The binder covered a stretch of the target made up of a partly hydrophobic helix, a neighbouring strand with both acidic and nonpolar side chains, and the loops beside them. The target was a polymerase nucleotidyl transferase domain-containing protein from Actinomycetes.

Target sequence: MESLASVAERCDAAVETARAELVTAVRRAYAQGMTQAEIAGQIGRSQPEVNRLLRFHGSSSRARALRDHSTRIRAAIRDAGGARVRVFGSTANGTDRPDSDVDLLFDMRKPLSLMQLSTLERELSGLIGARVDLVPESSIRPDLRERILQQAVPL

Starting binder: SREARERETEAAFEEVLEELEEAAGEGPGAAEERARYRVLGRAVFDRYSLGERERLVRFAQRFSPEQLAARMELTYEEFVQ

All structures and binding changes described here were computed predictions, and none was checked by experiment.

The 81-residue binder made contact mainly through its third and fourth helices; residue numbers above 81 always refer to the target. Each mutant was compared with the baseline, the best design up to that point, and its replacements were kept only if it ranked better.

## Mutant 1: Gln67 and Arg71

Alanine in place of Gln67, with glutamine in place of Arg71, ranked better and became the baseline. In the fourth helix, position 67 traded a hydrogen bond to the target's Ser138 backbone for packing against Ser139, while position 71 kept its contacts with Leu112 and Leu114. Elsewhere, binder Glu19 gained a salt bridge to Arg141, and Arg62 one to Asp103. Neither replacement could be credited alone.

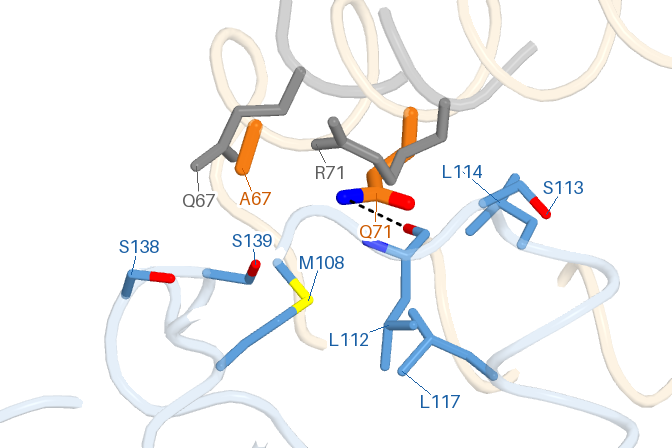
Alanine in place of Gln67 and glutamine in place of Arg71 near target Leu112, Leu114 and Ser139, with old side chains gray, new ones orange and target residues blue. The close-ups each come from a single predicted structure, whose polar contacts are dashed; the text goes by what most predictions agree on, which may be fewer bonds.

## Mutant 2: Arg58

Alanine in place of Arg58 was predicted to be deleterious. This third-helix arginine had formed salt bridges with target Glu121 and Asp133, despite lying near the positive Arg131. The mutant could not be placed reliably on the target, so the cause remained uncertain.

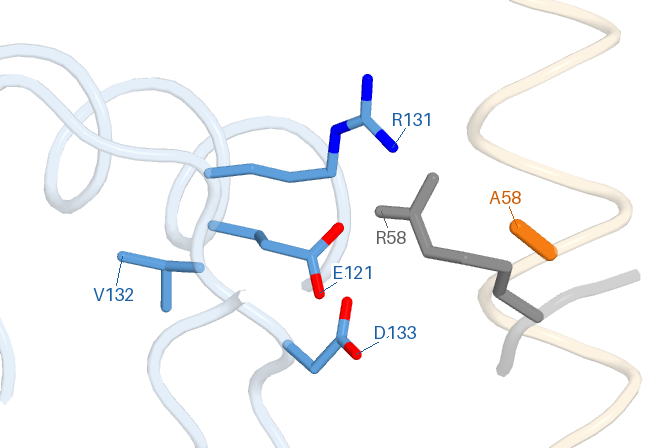
Alanine in place of Arg58, with target Glu121, Arg131 and Asp133.

## Mutant 3: Arg62

Lysine in place of Arg62 came out far ahead in the prediction and was carried forward. From the third helix, lysine preserved the salt bridges to target Asp103 and Asp133, the contact with Val135 and the backbone hydrogen bond with Arg141. It also reached Phe88 and Leu144, suggesting that its slimmer tip fitted this site better. Binder Ala60, Phe63 and Leu68 gained contacts too, although Arg58 lost its salt bridges.

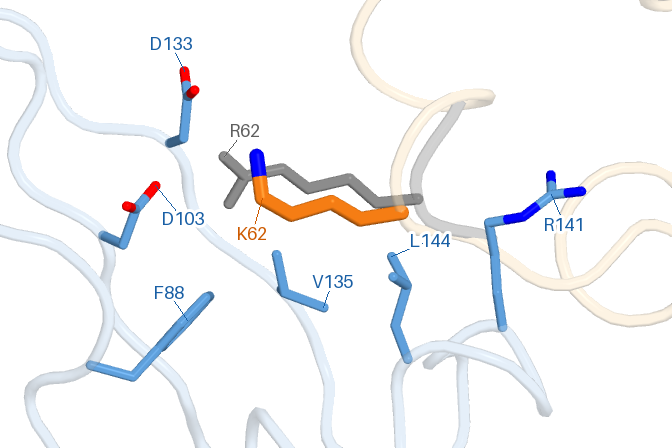
Lysine in place of Arg62, with target Phe88, Asp103, Asp133 and Leu144.

## Mutant 4: Lys62

With glutamate in place of Lys62, the design ranked far worse. The backbone bond to target Arg141 survived, but packing against Phe88 and Leu144 disappeared, and a negative charge now faced Asp103 and Asp133. Repulsion was the likely problem.

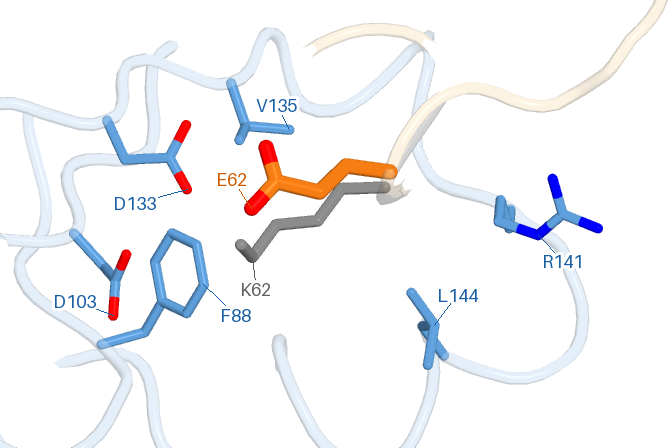
Glutamate in place of Lys62, near target Asp103 and Asp133.

## Mutant 5: Met72

Leucine in place of Met72 was predicted to be strongly deleterious. In the current baseline, this fourth-helix methionine rested against target Leu114, which leucine only grazed. The shorter, branched side chain may have lacked the necessary reach, though contacts also shifted elsewhere, with binder Lys62 leaving Phe88.

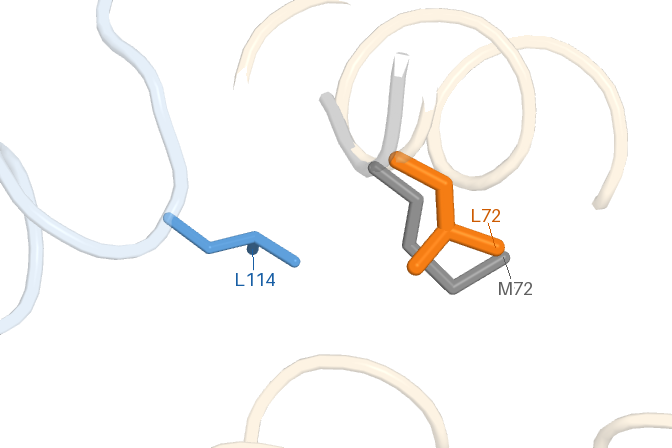
Leucine in place of Met72, beside target Leu114.

## Mutant 6: Thr75

Alanine in place of Thr75 fell far behind in the prediction. From the fourth helix, threonine had hydrogen-bonded to the backbone of target Leu114 and touched Met115. Alanine, which has no hydroxyl, made no consistent contact, suggesting that a small polar anchor had been removed.

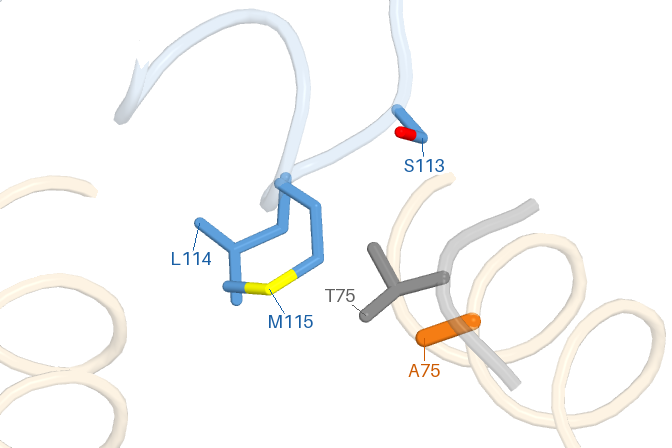
Alanine in place of Thr75, with target Leu114 and Met115.

## Mutant 7: Tyr48

Phenylalanine in place of Tyr48 was predicted to be beneficial and entered the baseline. Either ring at this loop position lay against target Met115, which gained contact with binder Glu52 and lost it with Thr75. Removing the hydroxyl may have suited the nonpolar methionine, but the contacts offered no clear explanation.

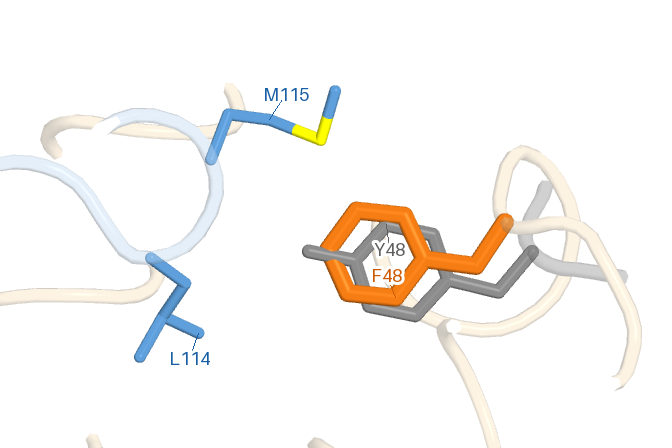
Phenylalanine in place of Tyr48, beside target Leu114 and Met115.

## Mutant 8: Leu74

Lysine in place of Leu74 ranked worse. This fourth-helix position still touched target Pro111 and Ser113 and added Leu112, so lost contacts did not explain the result. Holding a charge against this uncharged loop may have been costly.

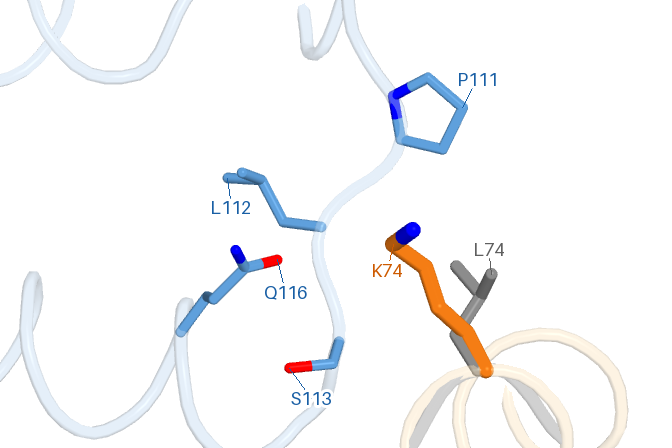
Lysine in place of Leu74, with target Pro111, Leu112 and Ser113.

## Mutant 9: Lys62

Glutamine in place of Lys62 was predicted to be neutral, and lysine stayed. Glutamine kept the contact with target Val135 and the backbone bond with Arg141, but gave up the salt bridges and the packing against Phe88 and Leu144. Those interactions therefore seemed dispensable: avoiding arginine's bulk and glutamate's negative charge may have mattered more.

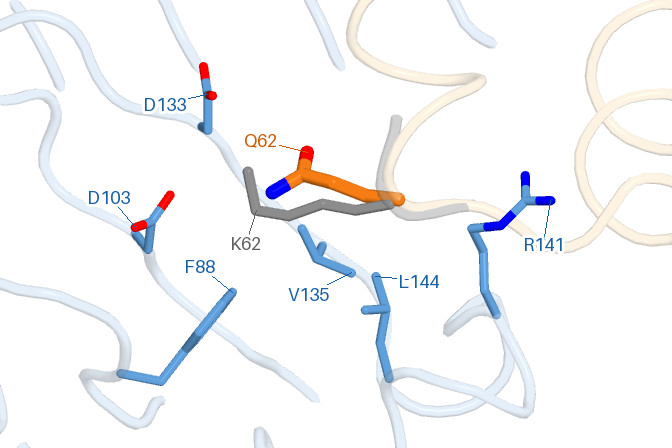
Glutamine in place of Lys62, with target Asp103, Asp133, Val135 and Arg141.

## Mutant 10: Phe48

Leucine in place of Phe48 ranked about level with the baseline and was not kept. It only brushed target Met115, where phenylalanine had packed, so close contact from an aromatic ring appeared unnecessary here.

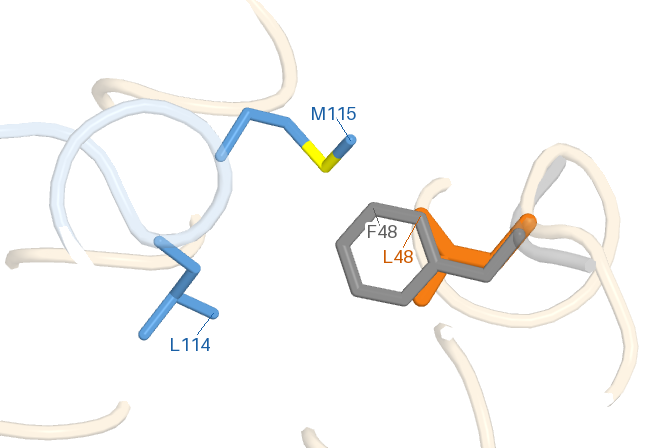
Leucine in place of Phe48, near target Leu114 and Met115.

## Mutant 11: Phe48 and Lys62

Combining lysine in place of Phe48 with arginine in place of Lys62 gave a design that ranked far worse. The old residues had touched target Met115 and the site around Val135, respectively, but the new complex was too uncertain to interpret. Arginine had already fared worse than lysine at 62, and the share due to position 48 could not be separated.

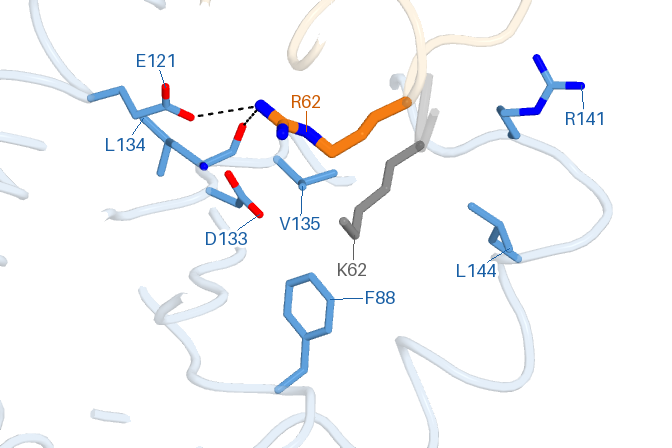
Arginine in place of Lys62, with target Phe88, Asp133 and Val135.

## Mutant 12: Gln71

Phenylalanine in place of Gln71 came out behind in the prediction. The ring kept contact with target Leu114 and added packing against Met108, Leu112 and Leu117, but could not make glutamine's hydrogen bond to the Leu112 backbone. Extra hydrophobic contact apparently did not make up for that bond.

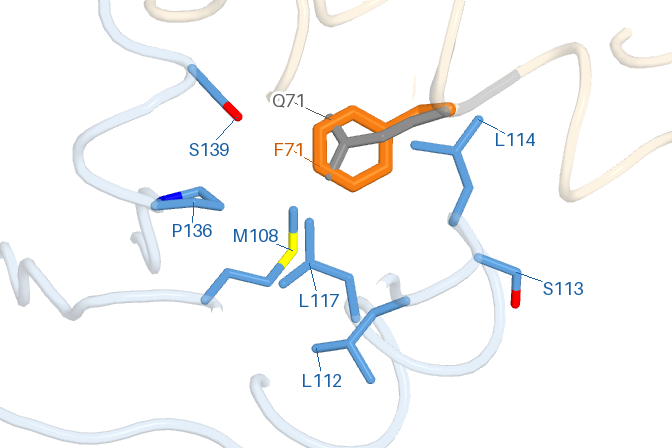
Phenylalanine in place of Gln71, with target Met108, Leu112, Leu114 and Leu117.

## Mutant 13: Glu78

Threonine in place of Glu78 was predicted to be deleterious. Glutamate had reached from the fourth helix to hydrogen-bond with target Ser113, whereas threonine hardly touched it, probably because it was too short. Binder Ala60 and Phe63 also lost their backbone bonds to Arg141.

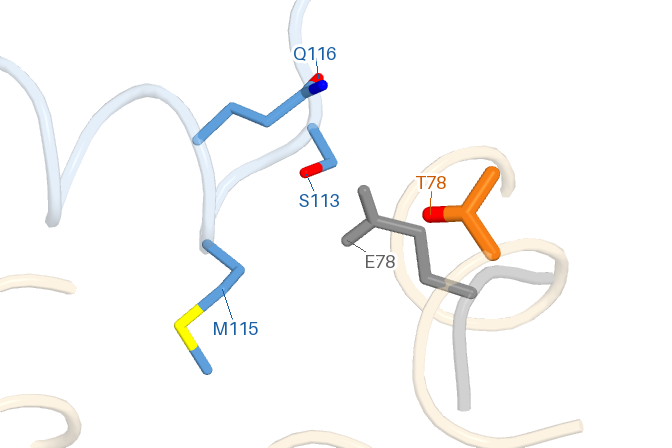
Threonine in place of Glu78, near target Ser113 and Gln116.

## Mutant 14: Lys62 and Phe63

Tyrosine in place of Lys62, together with tryptophan in place of Phe63, ranked worse. Tyrosine hydrogen-bonded to target Asp103 but lacked lysine's salt bridges and Leu144 contact. In the adjoining binder loop, tryptophan gained Leu114 and lost Val135. The larger side chains may have fitted less well, but neither was tested alone.

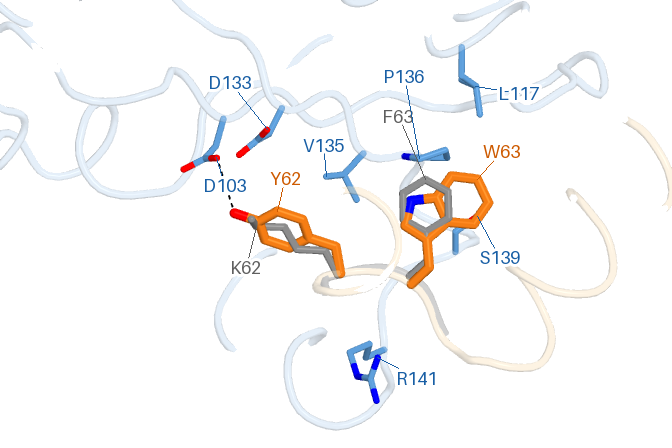
Tyrosine in place of Lys62 and tryptophan in place of Phe63, with target Asp103, Leu117 and Val135.

## Mutant 15: Leu68

Glutamate in place of Leu68 came out far behind in the prediction. The fourth-helix leucine had lain against target Leu114. Burying a charge there would plausibly be costly, but no dependable model of the mutant complex emerged to support that reading.

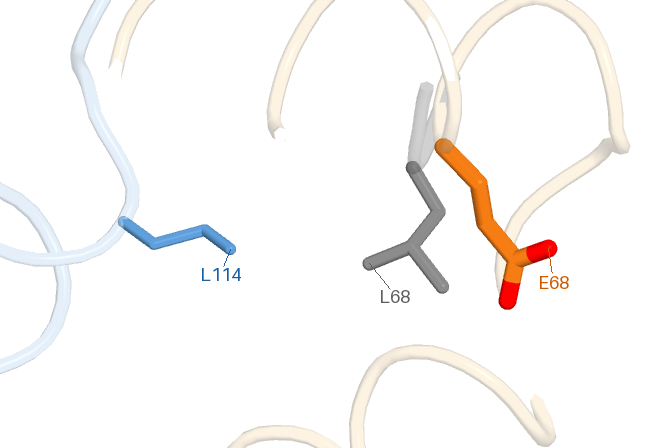
Glutamate in place of Leu68, beside target Leu114.

## Mutant 16: Gln71

Histidine in place of Gln71 ranked better and became the baseline. Like phenylalanine, it packed against target Met108, Leu114 and Leu117, yet it retained the hydrogen bond to the Leu112 backbone and added one to Ser139. A ring containing polar nitrogens seemed to satisfy both the hydrophobic and the polar parts of this site.

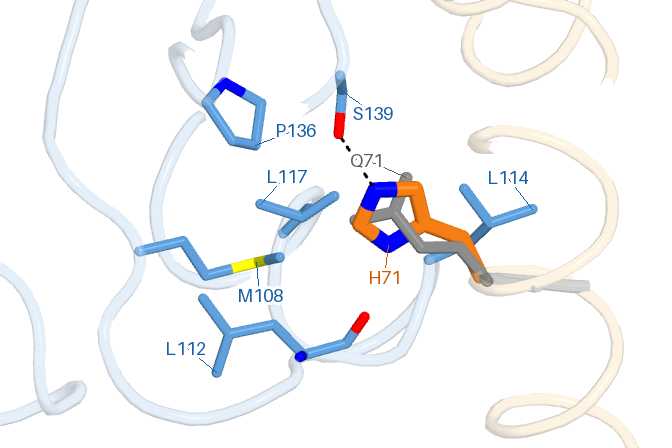
Histidine in place of Gln71, with target Met108, Leu112, Leu117 and Ser139.

## Mutant 17: Arg55

Phenylalanine in place of Arg55 was predicted to be deleterious. Although close to the positive target Arg122, this third-helix arginine had made a salt bridge with Glu121 and a hydrogen bond to the Ser118 backbone. Phenylalanine offered only packing, against Leu114, Leu117, Ser118 and Glu121, which probably served the polar part of the target helix less well.

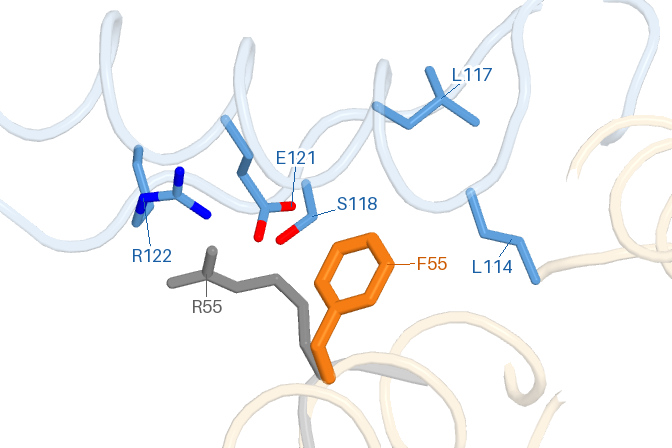
Phenylalanine in place of Arg55, with target Ser118, Glu121 and Arg122.

## Mutant 18: Glu78

With glutamine in place of Glu78, the prediction was essentially unchanged, and glutamate was retained. The hydrogen bond to target Ser113 persisted. Set beside the threonine result, this suggested that reach and hydrogen bonding mattered more than charge.

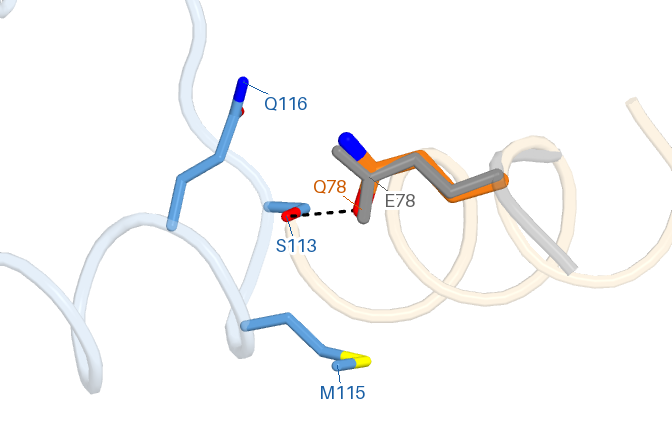
Glutamine in place of Glu78, near target Ser113 and Gln116.

## Mutant 19: Thr75

Histidine in place of Thr75 ranked far worse. It touched target Met115 but lost threonine's packing against Leu114 and its hydrogen bond to that residue's backbone, which bonded to the backbone of binder His71 instead. As with alanine, the result pointed to a need for threonine's well-placed hydroxyl.

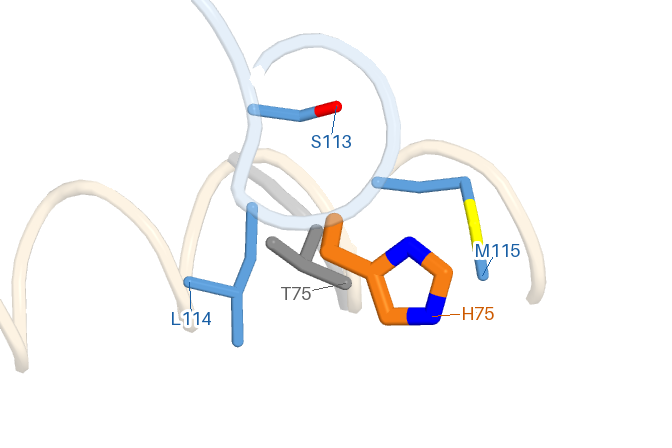
Histidine in place of Thr75, with target Ser113, Leu114 and Met115.

## The resulting design

The best design overall was mutant 16, which ranked far better than the start and had a confidently predicted interface. It carried phenylalanine in place of Tyr48, lysine in place of Arg62, alanine in place of Gln67 and histidine in place of Arg71.

Final binder: SREARERETEAAFEEVLEELEEAAGEGPGAAEERARYRVLGRAVFDRFSLGERERLVRFAQKFSPEALAAHMELTYEEFVQ

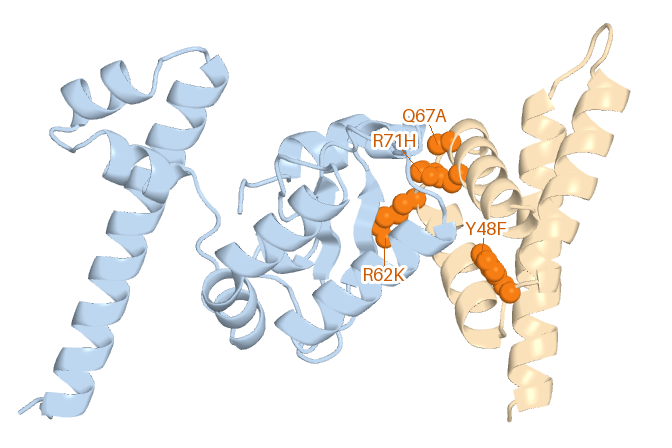
The final complex, with the target pale blue, the binder pale orange and side chains that differ from the start as orange spheres.

## What this target wanted from a binder

The predictions favored hydrophobic cover around target Leu114, Met115 and Leu117, supplied by binder Leu56, Phe59, Phe63, Leu68 and Met72, with phenylalanine or leucine at 48. Around that patch they favored well-placed polar groups: threonine at 75 and histidine at 71 for the target backbone, glutamate or glutamine at 78 for Ser113, and arginine at 55 for Ser118 and Glu121. At binder position 62, beside target Asp103, Asp133 and Val135, lysine or glutamine did best.

The predictions disfavored negative charge at 62 or 68, arginine at 62, lysine at 74, and shorter side chains at 58, 72 or 78. They also went against trading hydrogen bonds for packing alone at 55, 71 and 75. At 71, added packing was favored only when the hydrogen bond was kept.